Mutations in a minibinder against a Hemiselmis KEN domain-containing protein

The starting design is a 93-residue minibinder that lays two helices across its target, a KEN domain-containing protein from Hemiselmis, or possibly one domain of it. All structures and effects described here come from comparing computed predictions, not from measurement.

Target sequence: MVQGAAVKRPTAAQAHSHPFFWGKARRLQFLMDLSDAVEAREPEDALVQALERRAARVFGASWEPLIERELLEDLGARRKYDYGQLCHLLRAIRNKKSHYYDLGEGVRELLGPMPEGYLSYWASRFPHLLMEAHRALGEFGKRSALPHALAPYFAPDA

Starting design: MDDDDDDDDEEEEEEREERLKKSFKIARPEYDSLDAIRERLMRIVERFAKNLDSPEGREEYDKALQLIIPIHEQLEEPLEKHHRALRRRRRRR

Backbone model:
Amino acid sequence: MVQGAAVKRPTAAQAHSHPFFWGKARRLQFLMDLSDAVEAREPEDALVQALERRAARVFGASWEPLIERELLEDLGARRKYDYGQLCHLLRAIRNKKSHYYDLGEGVRELLGPMPEGYLSYWASRFPHLLMEAHRALGEFGKRSALPHALAPYFAPDA
Amino acid sequence: MDDDDDDDDEEEEEEREERLKKSFKIARPEYDSLDAIRERLMRIVERFAKNLDSPEGREEYDKALQLIIPIHEQLEEPLEKHHRALRRRRRRR
């Protein structure tokens, strides 16, 4: 059974591509797909550079001061993050979602319930993250093919 | 002024952590409220469109969205400014 709400039946395909129409679950999935798409790319990659030019707008010099110590300690226990890089923020969001049900109760309570609370945790700290990333990809896509997994978030029938 | 910065005092981290938690107790509900506003705006736009099956209804819908989306995007800016301001320590006067 599906929810038949009008919001769940999105408008024409051209309106579908703007993040204004996305629910929290789709916003989170976009961030997950974006992180996966840039995971193995080198720092010199044109897509990585396009995203990193937006880092200052998203978190200034570092995203570390905006994250509680308990979560920072959990992040550092598993991987070393460069808190000056936007792609590393995306990786942190992806990794904690992937391991959400293995997290300690305190960290899980901090992050909130999946998927809506989890998105709200990150989006309330980084309110420009979604739109800056989407804009960077849209501009990149005018000159180069977007990674295949990201195409659904832009104009249909690419 | 070095006397306002406890540059070797890591106990200030506890105070910073408390400010951070207090700030985001406010910011998360505000983000959720902005999302609820977005949904209400979408419902209003749907009422402007009498028939999304027709070119006329879709055009009315698109015009309404072109008006509303920039307004919603403006609502996110104060949230970011609030978070950046809380990152700095307060100076006394």

The binder's first helix runs from the target's Leu66 to Arg69 stretch, over the helix bearing Ser120 and Ser124, to Lys24 and Arg27. Its second helix touches the target around Pro127 and His128, and both helices meet the target's aromatic pair, Phe20 and Phe21. Each variant is made from, and compared with, the best design so far, called the working design. Mutated residues are always the binder's.

The first variant has leucine in place of Ile69, which rests against the target's His18 and Phe20. The result is a large predicted loss, with no reliable binding pose. The two side chains differ only in where they branch, and the contacts do not explain so strong a response.

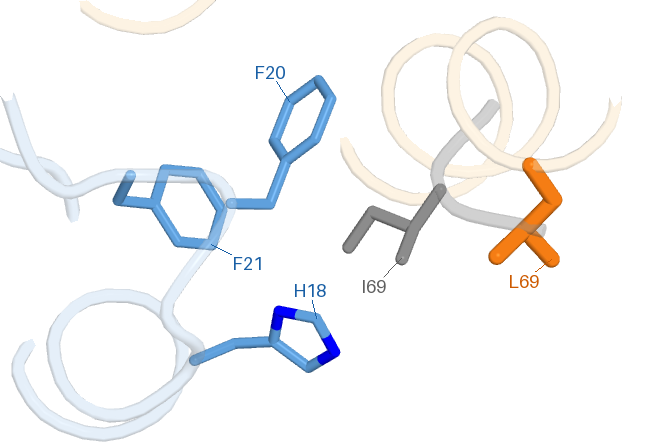
Leucine in place of Ile69, overlaid on the earlier pose near target His18, Phe20 and Phe21, with the old side chain gray, the new one orange and target residues blue. In every panel, a dashed line is a polar contact in that particular model; the text counts only contacts that most of the models share.

Next come phenylalanine in place of Leu65, which touches target Phe21, and glutamine in place of His72, which lies against target Phe20. Predicted affinity is lower. Phe65 still meets Phe21, but Gln72 leaves Phe20 and only grazes target Met131, and the binder's Asp35 takes over the salt bridge to target Lys24 from Asp32. Losing the histidine ring beside Phe20 may be the cost, though the two mutations cannot be separated.

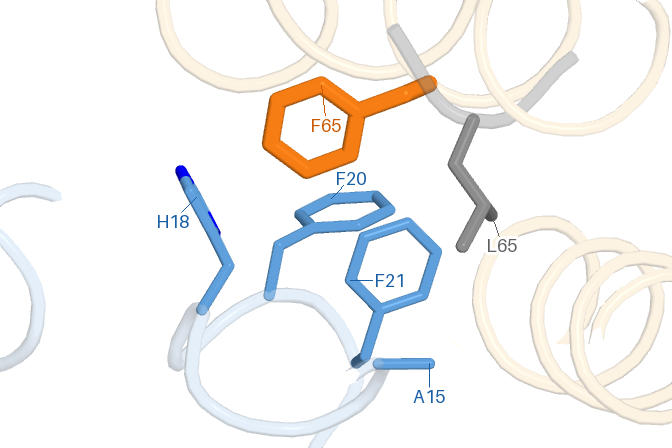
Phenylalanine in place of Leu65, with target Ala15, His18, Phe20 and Phe21.

Another variant combines tryptophan in place of Glu39, which has no consistent target contact, with leucine in place of Ile69, the neighbor of target His18 and Phe20. The modelled interaction gets much weaker, and the pose is uncertain. Leucine alone has a similar effect, so little can be said about the tryptophan.

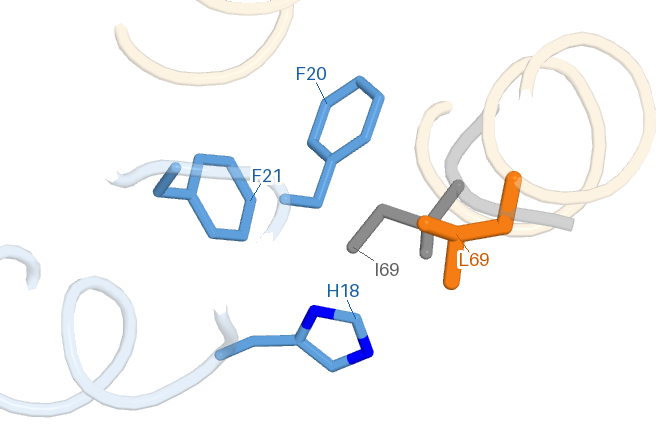
Leucine in place of Ile69, with target His18, Phe20 and Phe21.

Phenylalanine in place of Glu13 is tried with methionine in place of Tyr61. The glutamate forms a salt bridge with target Arg69, while the tyrosine only brushes target Ala15 and Phe21. The pair is predicted to be highly damaging and yields no dependable pose. Removing a charge pair is a plausible cause, but the methionine may also contribute.

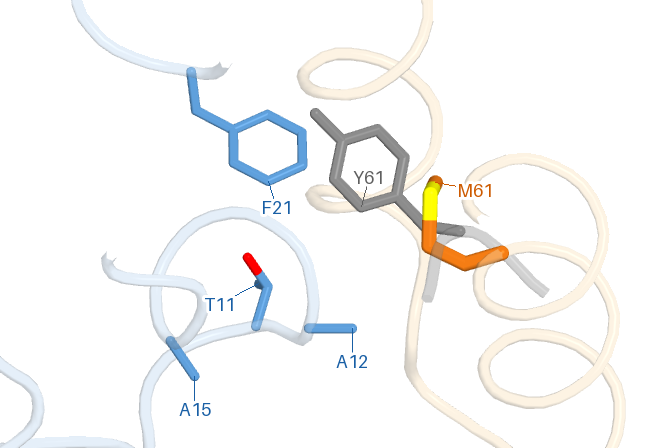
Methionine in place of Tyr61, with target Thr11, Ala12, Ala15 and Phe21.

Alanine in place of Arg87 shortens a second-helix side chain that has no lasting contact with the target. This is expected to reduce affinity, and the binder's placement becomes uncertain. The starting contacts offer no explanation.

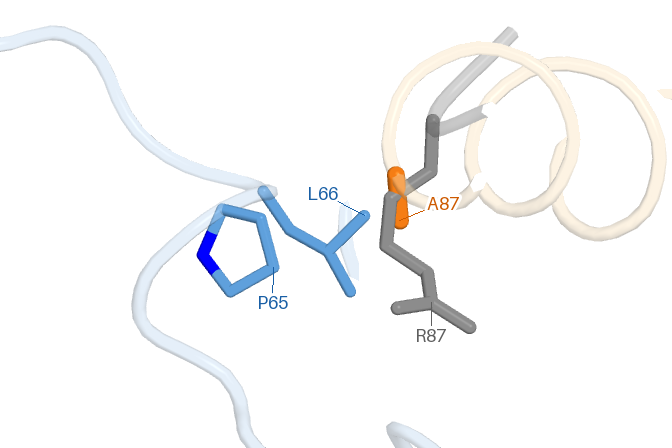
Alanine in place of Arg87, with target Pro65 and Leu66.

On the first helix, phenylalanine in place of Lys21 accompanies alanine in place of Arg28. The lysine lies against target Glu68, and the arginine hydrogen-bonds to the backbone of target Leu110 while resting on Ser120 and Tyr121. Predicted affinity is far lower, with no settled pose. Alanine cannot reach that backbone and phenylalanine offers no positive charge to Glu68, so either mutation could be responsible.

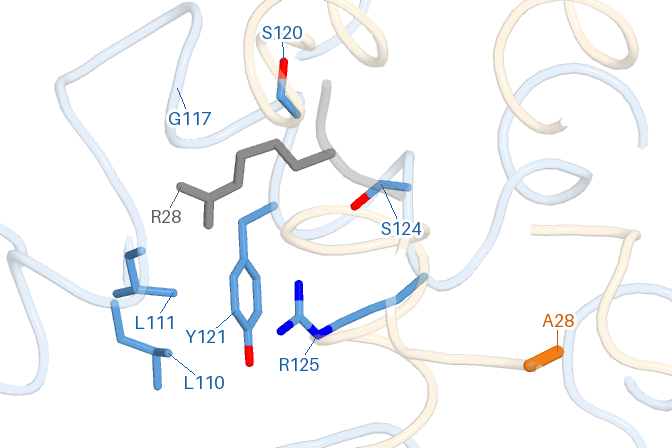
Alanine in place of Arg28, overlaid on the earlier pose near target Leu110, Leu111, Gly117, Ser120, Tyr121, Ser124 and Arg125.

Histidine in place of Glu80 alters a residue that sits against target His128. The modelled interaction gets weaker, even though the new ring touches both His128 and Pro127. An acid may suit this spot better, perhaps because target Arg57 is nearby.

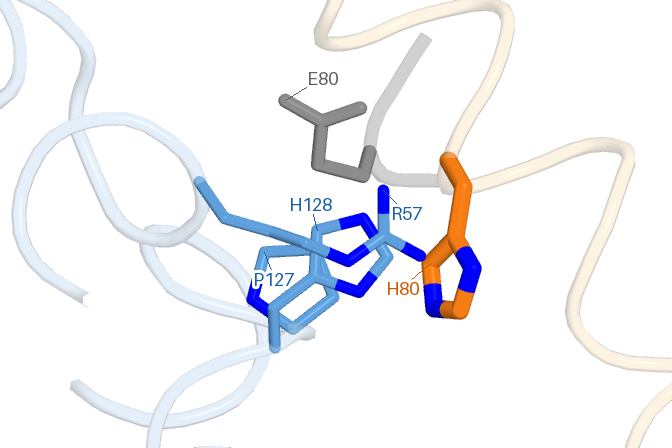
Histidine in place of Glu80, with target Arg57, Pro127 and His128.

The following variant carries histidine in place of Arg28 and asparagine in place of Tyr31. Arg28 bonds to the target's Leu110 backbone, while Tyr31 covers target Ser120, Ala123 and Ser124 and hydrogen-bonds to Arg27. A large predicted loss follows, and no pose is well defined. Both replacements are shorter and probably leave this target helix poorly covered.

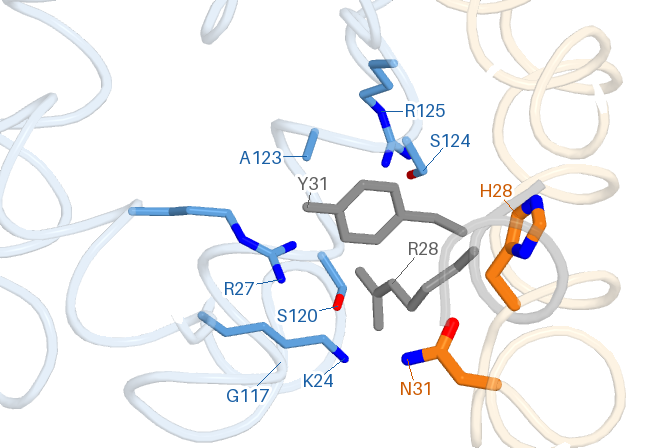
Histidine in place of Arg28 and asparagine in place of Tyr31, overlaid on the earlier pose near target Lys24, Arg27, Ser120, Ala123 and Ser124.

Leucine in place of Ile69, beside target His18 and Phe20, is now paired with tyrosine in place of Glu76, which makes only glancing contact with target Pro127 and His128. The outcome is a large predicted gain, and this becomes the working design. Leu69 keeps the isoleucine's partners, and Tyr76 lies against Pro127. The binder's Leu41, His72 and Leu79 also gain contacts with target Phe20, Met131 and Ser124, respectively. Since leucine alone is a predicted loss, the tyrosine appears to make the difference, at least in this pairing. Aromatic rings often stack well on proline, which may help seat the second helix.

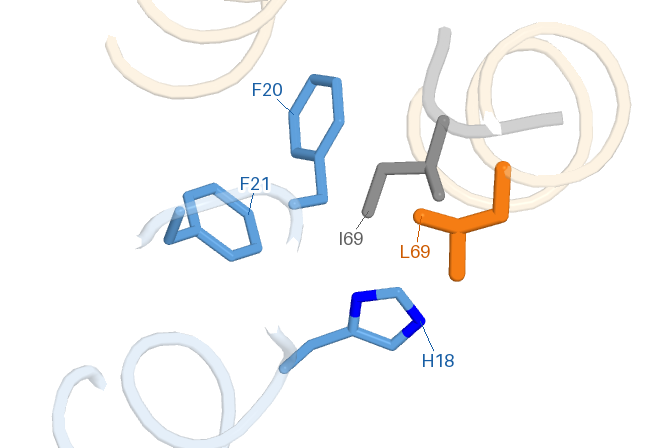
Leucine in place of Ile69, with target His18, Phe20 and Phe21.

Tyrosine in place of Asp32 changes a residue that forms a salt bridge with target Lys24 and a hydrogen bond with Ser120. It is expected to reduce affinity sharply, and the model finds no convincing pose. A bulky neutral ring cannot keep the charge pair and may crowd a site suited to a small acid.

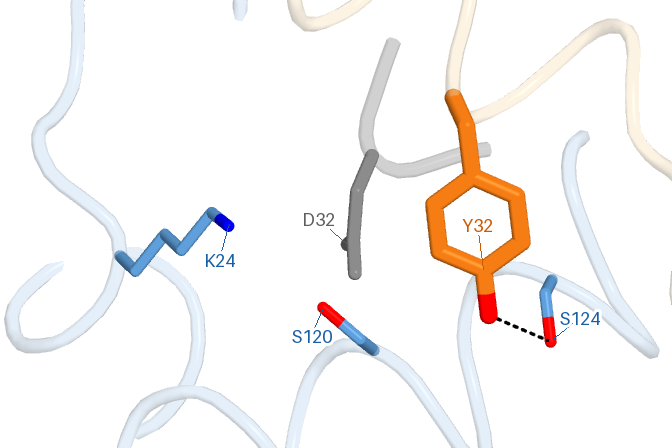
Tyrosine in place of Asp32, with target Lys24, Ser120 and Ser124.

The next mutation is asparagine in place of His83, which touches target Leu66, Ser124 and Arg125 and hydrogen-bonds to the Ser124 backbone. Predicted affinity is higher, and the mutation joins the working design. Asn83 stays against Leu66 and bonds to the backbones of both Ser124 and Arg125. Its compact amide seems to match the exposed backbone at the end of this target helix better than a ring does.

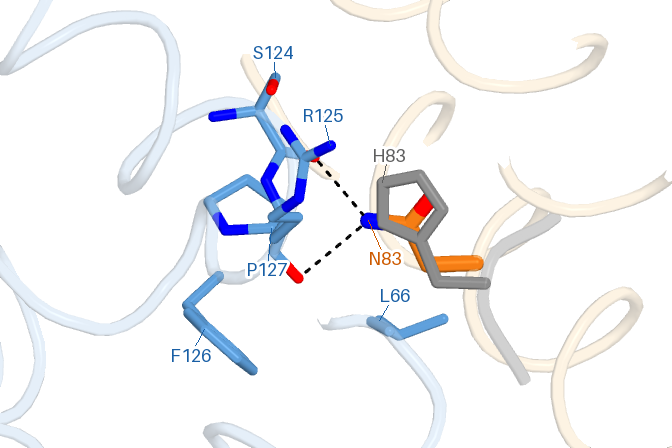
Asparagine in place of His83, with target Leu66, Ser124, Arg125, Phe126 and Pro127.

Asparagine in place of Tyr31 is then combined with phenylalanine in place of Leu65. The tyrosine spans target Ser120, Ala123 and Ser124 and bonds to Arg27, and the leucine touches target Phe21. This variant is predicted to be very damaging and lacks a trustworthy pose. Both variants with Asn31 show large predicted losses, which suggests that the tyrosine's broad coverage matters, although neither isolates it.

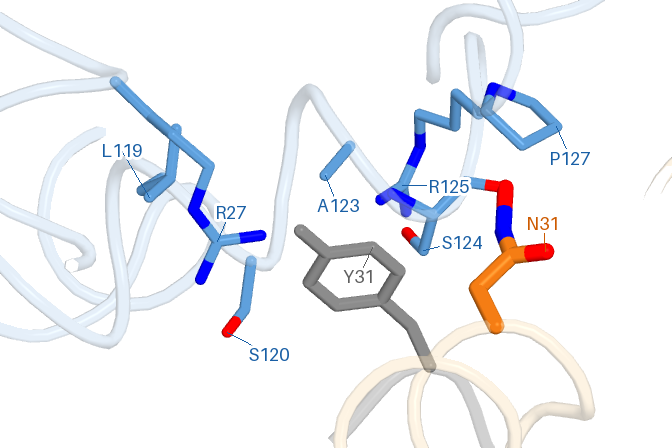
Asparagine in place of Tyr31, with target Arg27, Ser120, Ala123 and Ser124.

Phenylalanine in place of Leu65 is also tried with alanine in place of Ile68, changing residues that touch target Phe21 and Phe20, respectively. The modelled interaction gets stronger, and both mutations enter the working design. Phe65 now reaches target Ala15, His18, Phe20 and Phe21, while Ala68 still touches Phe20. The binder's Leu69 loses contact with Phe20, and His72 replaces Tyr31 as a hydrogen-bond partner of target Arg27. A smaller residue one turn away may give the ring room to settle, since Phe65 meets only Phe21 in the earlier Gln72 variant, which keeps Ile68. Neither mutation is tested alone.

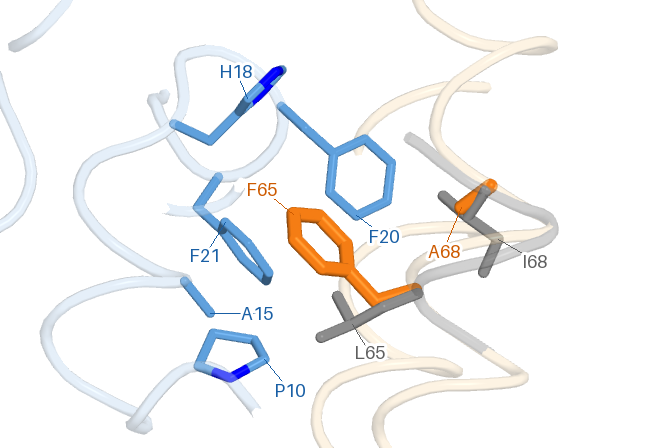
Phenylalanine in place of Leu65 and alanine in place of Ile68, with target Pro10, Ala15, His18, Phe20 and Phe21.

A further variant has valine in place of Leu20, which lies on target Leu66 and Glu68, and leucine in place of Asn83, which bonds to the target backbone at Ser124 and Arg125. Predicted affinity is much lower, and the pose is unresolved. A leucine side chain cannot make those hydrogen bonds, and valine has less reach and favors helices less, so both may contribute.

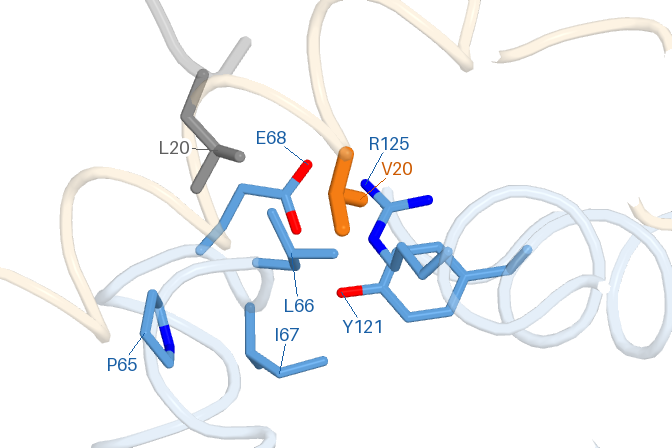
Valine in place of Leu20, overlaid on the earlier pose near target Pro65, Leu66, Ile67 and Glu68.

Tyrosine in place of Leu41, which touches target Phe20, comes with phenylalanine in place of Arg90, which rests on target Pro65 and bonds to its backbone. The pair is predicted to be tolerated, with essentially no change, and is not carried forward. Tyr41 keeps the Phe20 contact, while Phe90 only skims Pro65. The binder's Tyr31 regains target Arg27 from His72, and its Arg38 loses a bond to the target's Trp22 backbone. These changes may be minor or may offset one another.

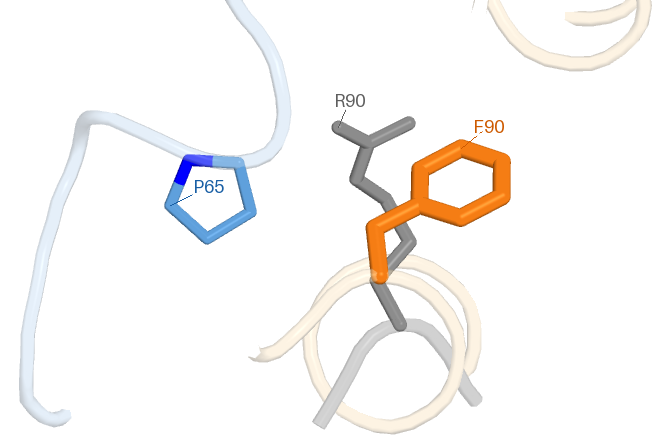
Phenylalanine in place of Arg90, with target Pro65.

The best design overall therefore carries Phe65, Ala68, Leu69, Tyr76 and Asn83, all on the second helix. Its interface is modelled with confidence and represents a large predicted gain over the start.

Final design: MDDDDDDDDEEEEEEREERLKKSFKIARPEYDSLDAIRERLMRIVERFAKNLDSPEGREEYDKAFQLALPIHEQLYEPLEKHNRALRRRRRRR

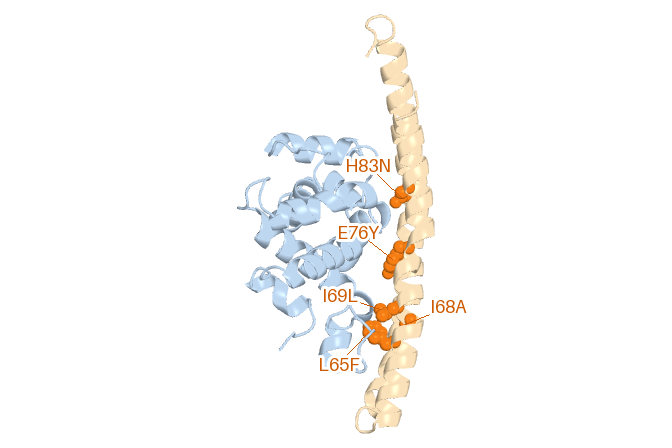
The final complex, with the target pale blue, the binder pale orange and side chains that differ from the start as orange spheres.

For this target, the predictions favor nonpolar cover around its Phe20 and Phe21, with an aromatic ring at binder position 65 paired with a small residue at 68, and His72 alongside. They favor tyrosine at 76 against target Pro127, a small amide at 83 for the target backbone at Ser124 and Arg125, and acids at 32 and 80, facing target Lys24 and His128. Arg87, which reaches the target's Phe59 backbone in the final design, is also worth keeping. Evidence from paired mutations, which is less certain, supports a long hydrogen-bond donor at 28, a broad ring at 31 and leucine at 20. The predictions argue against shortening these side chains, replacing charged or backbone-bonding groups at 32 and 83 with bulky neutral ones, and introducing Leu69 without Tyr76.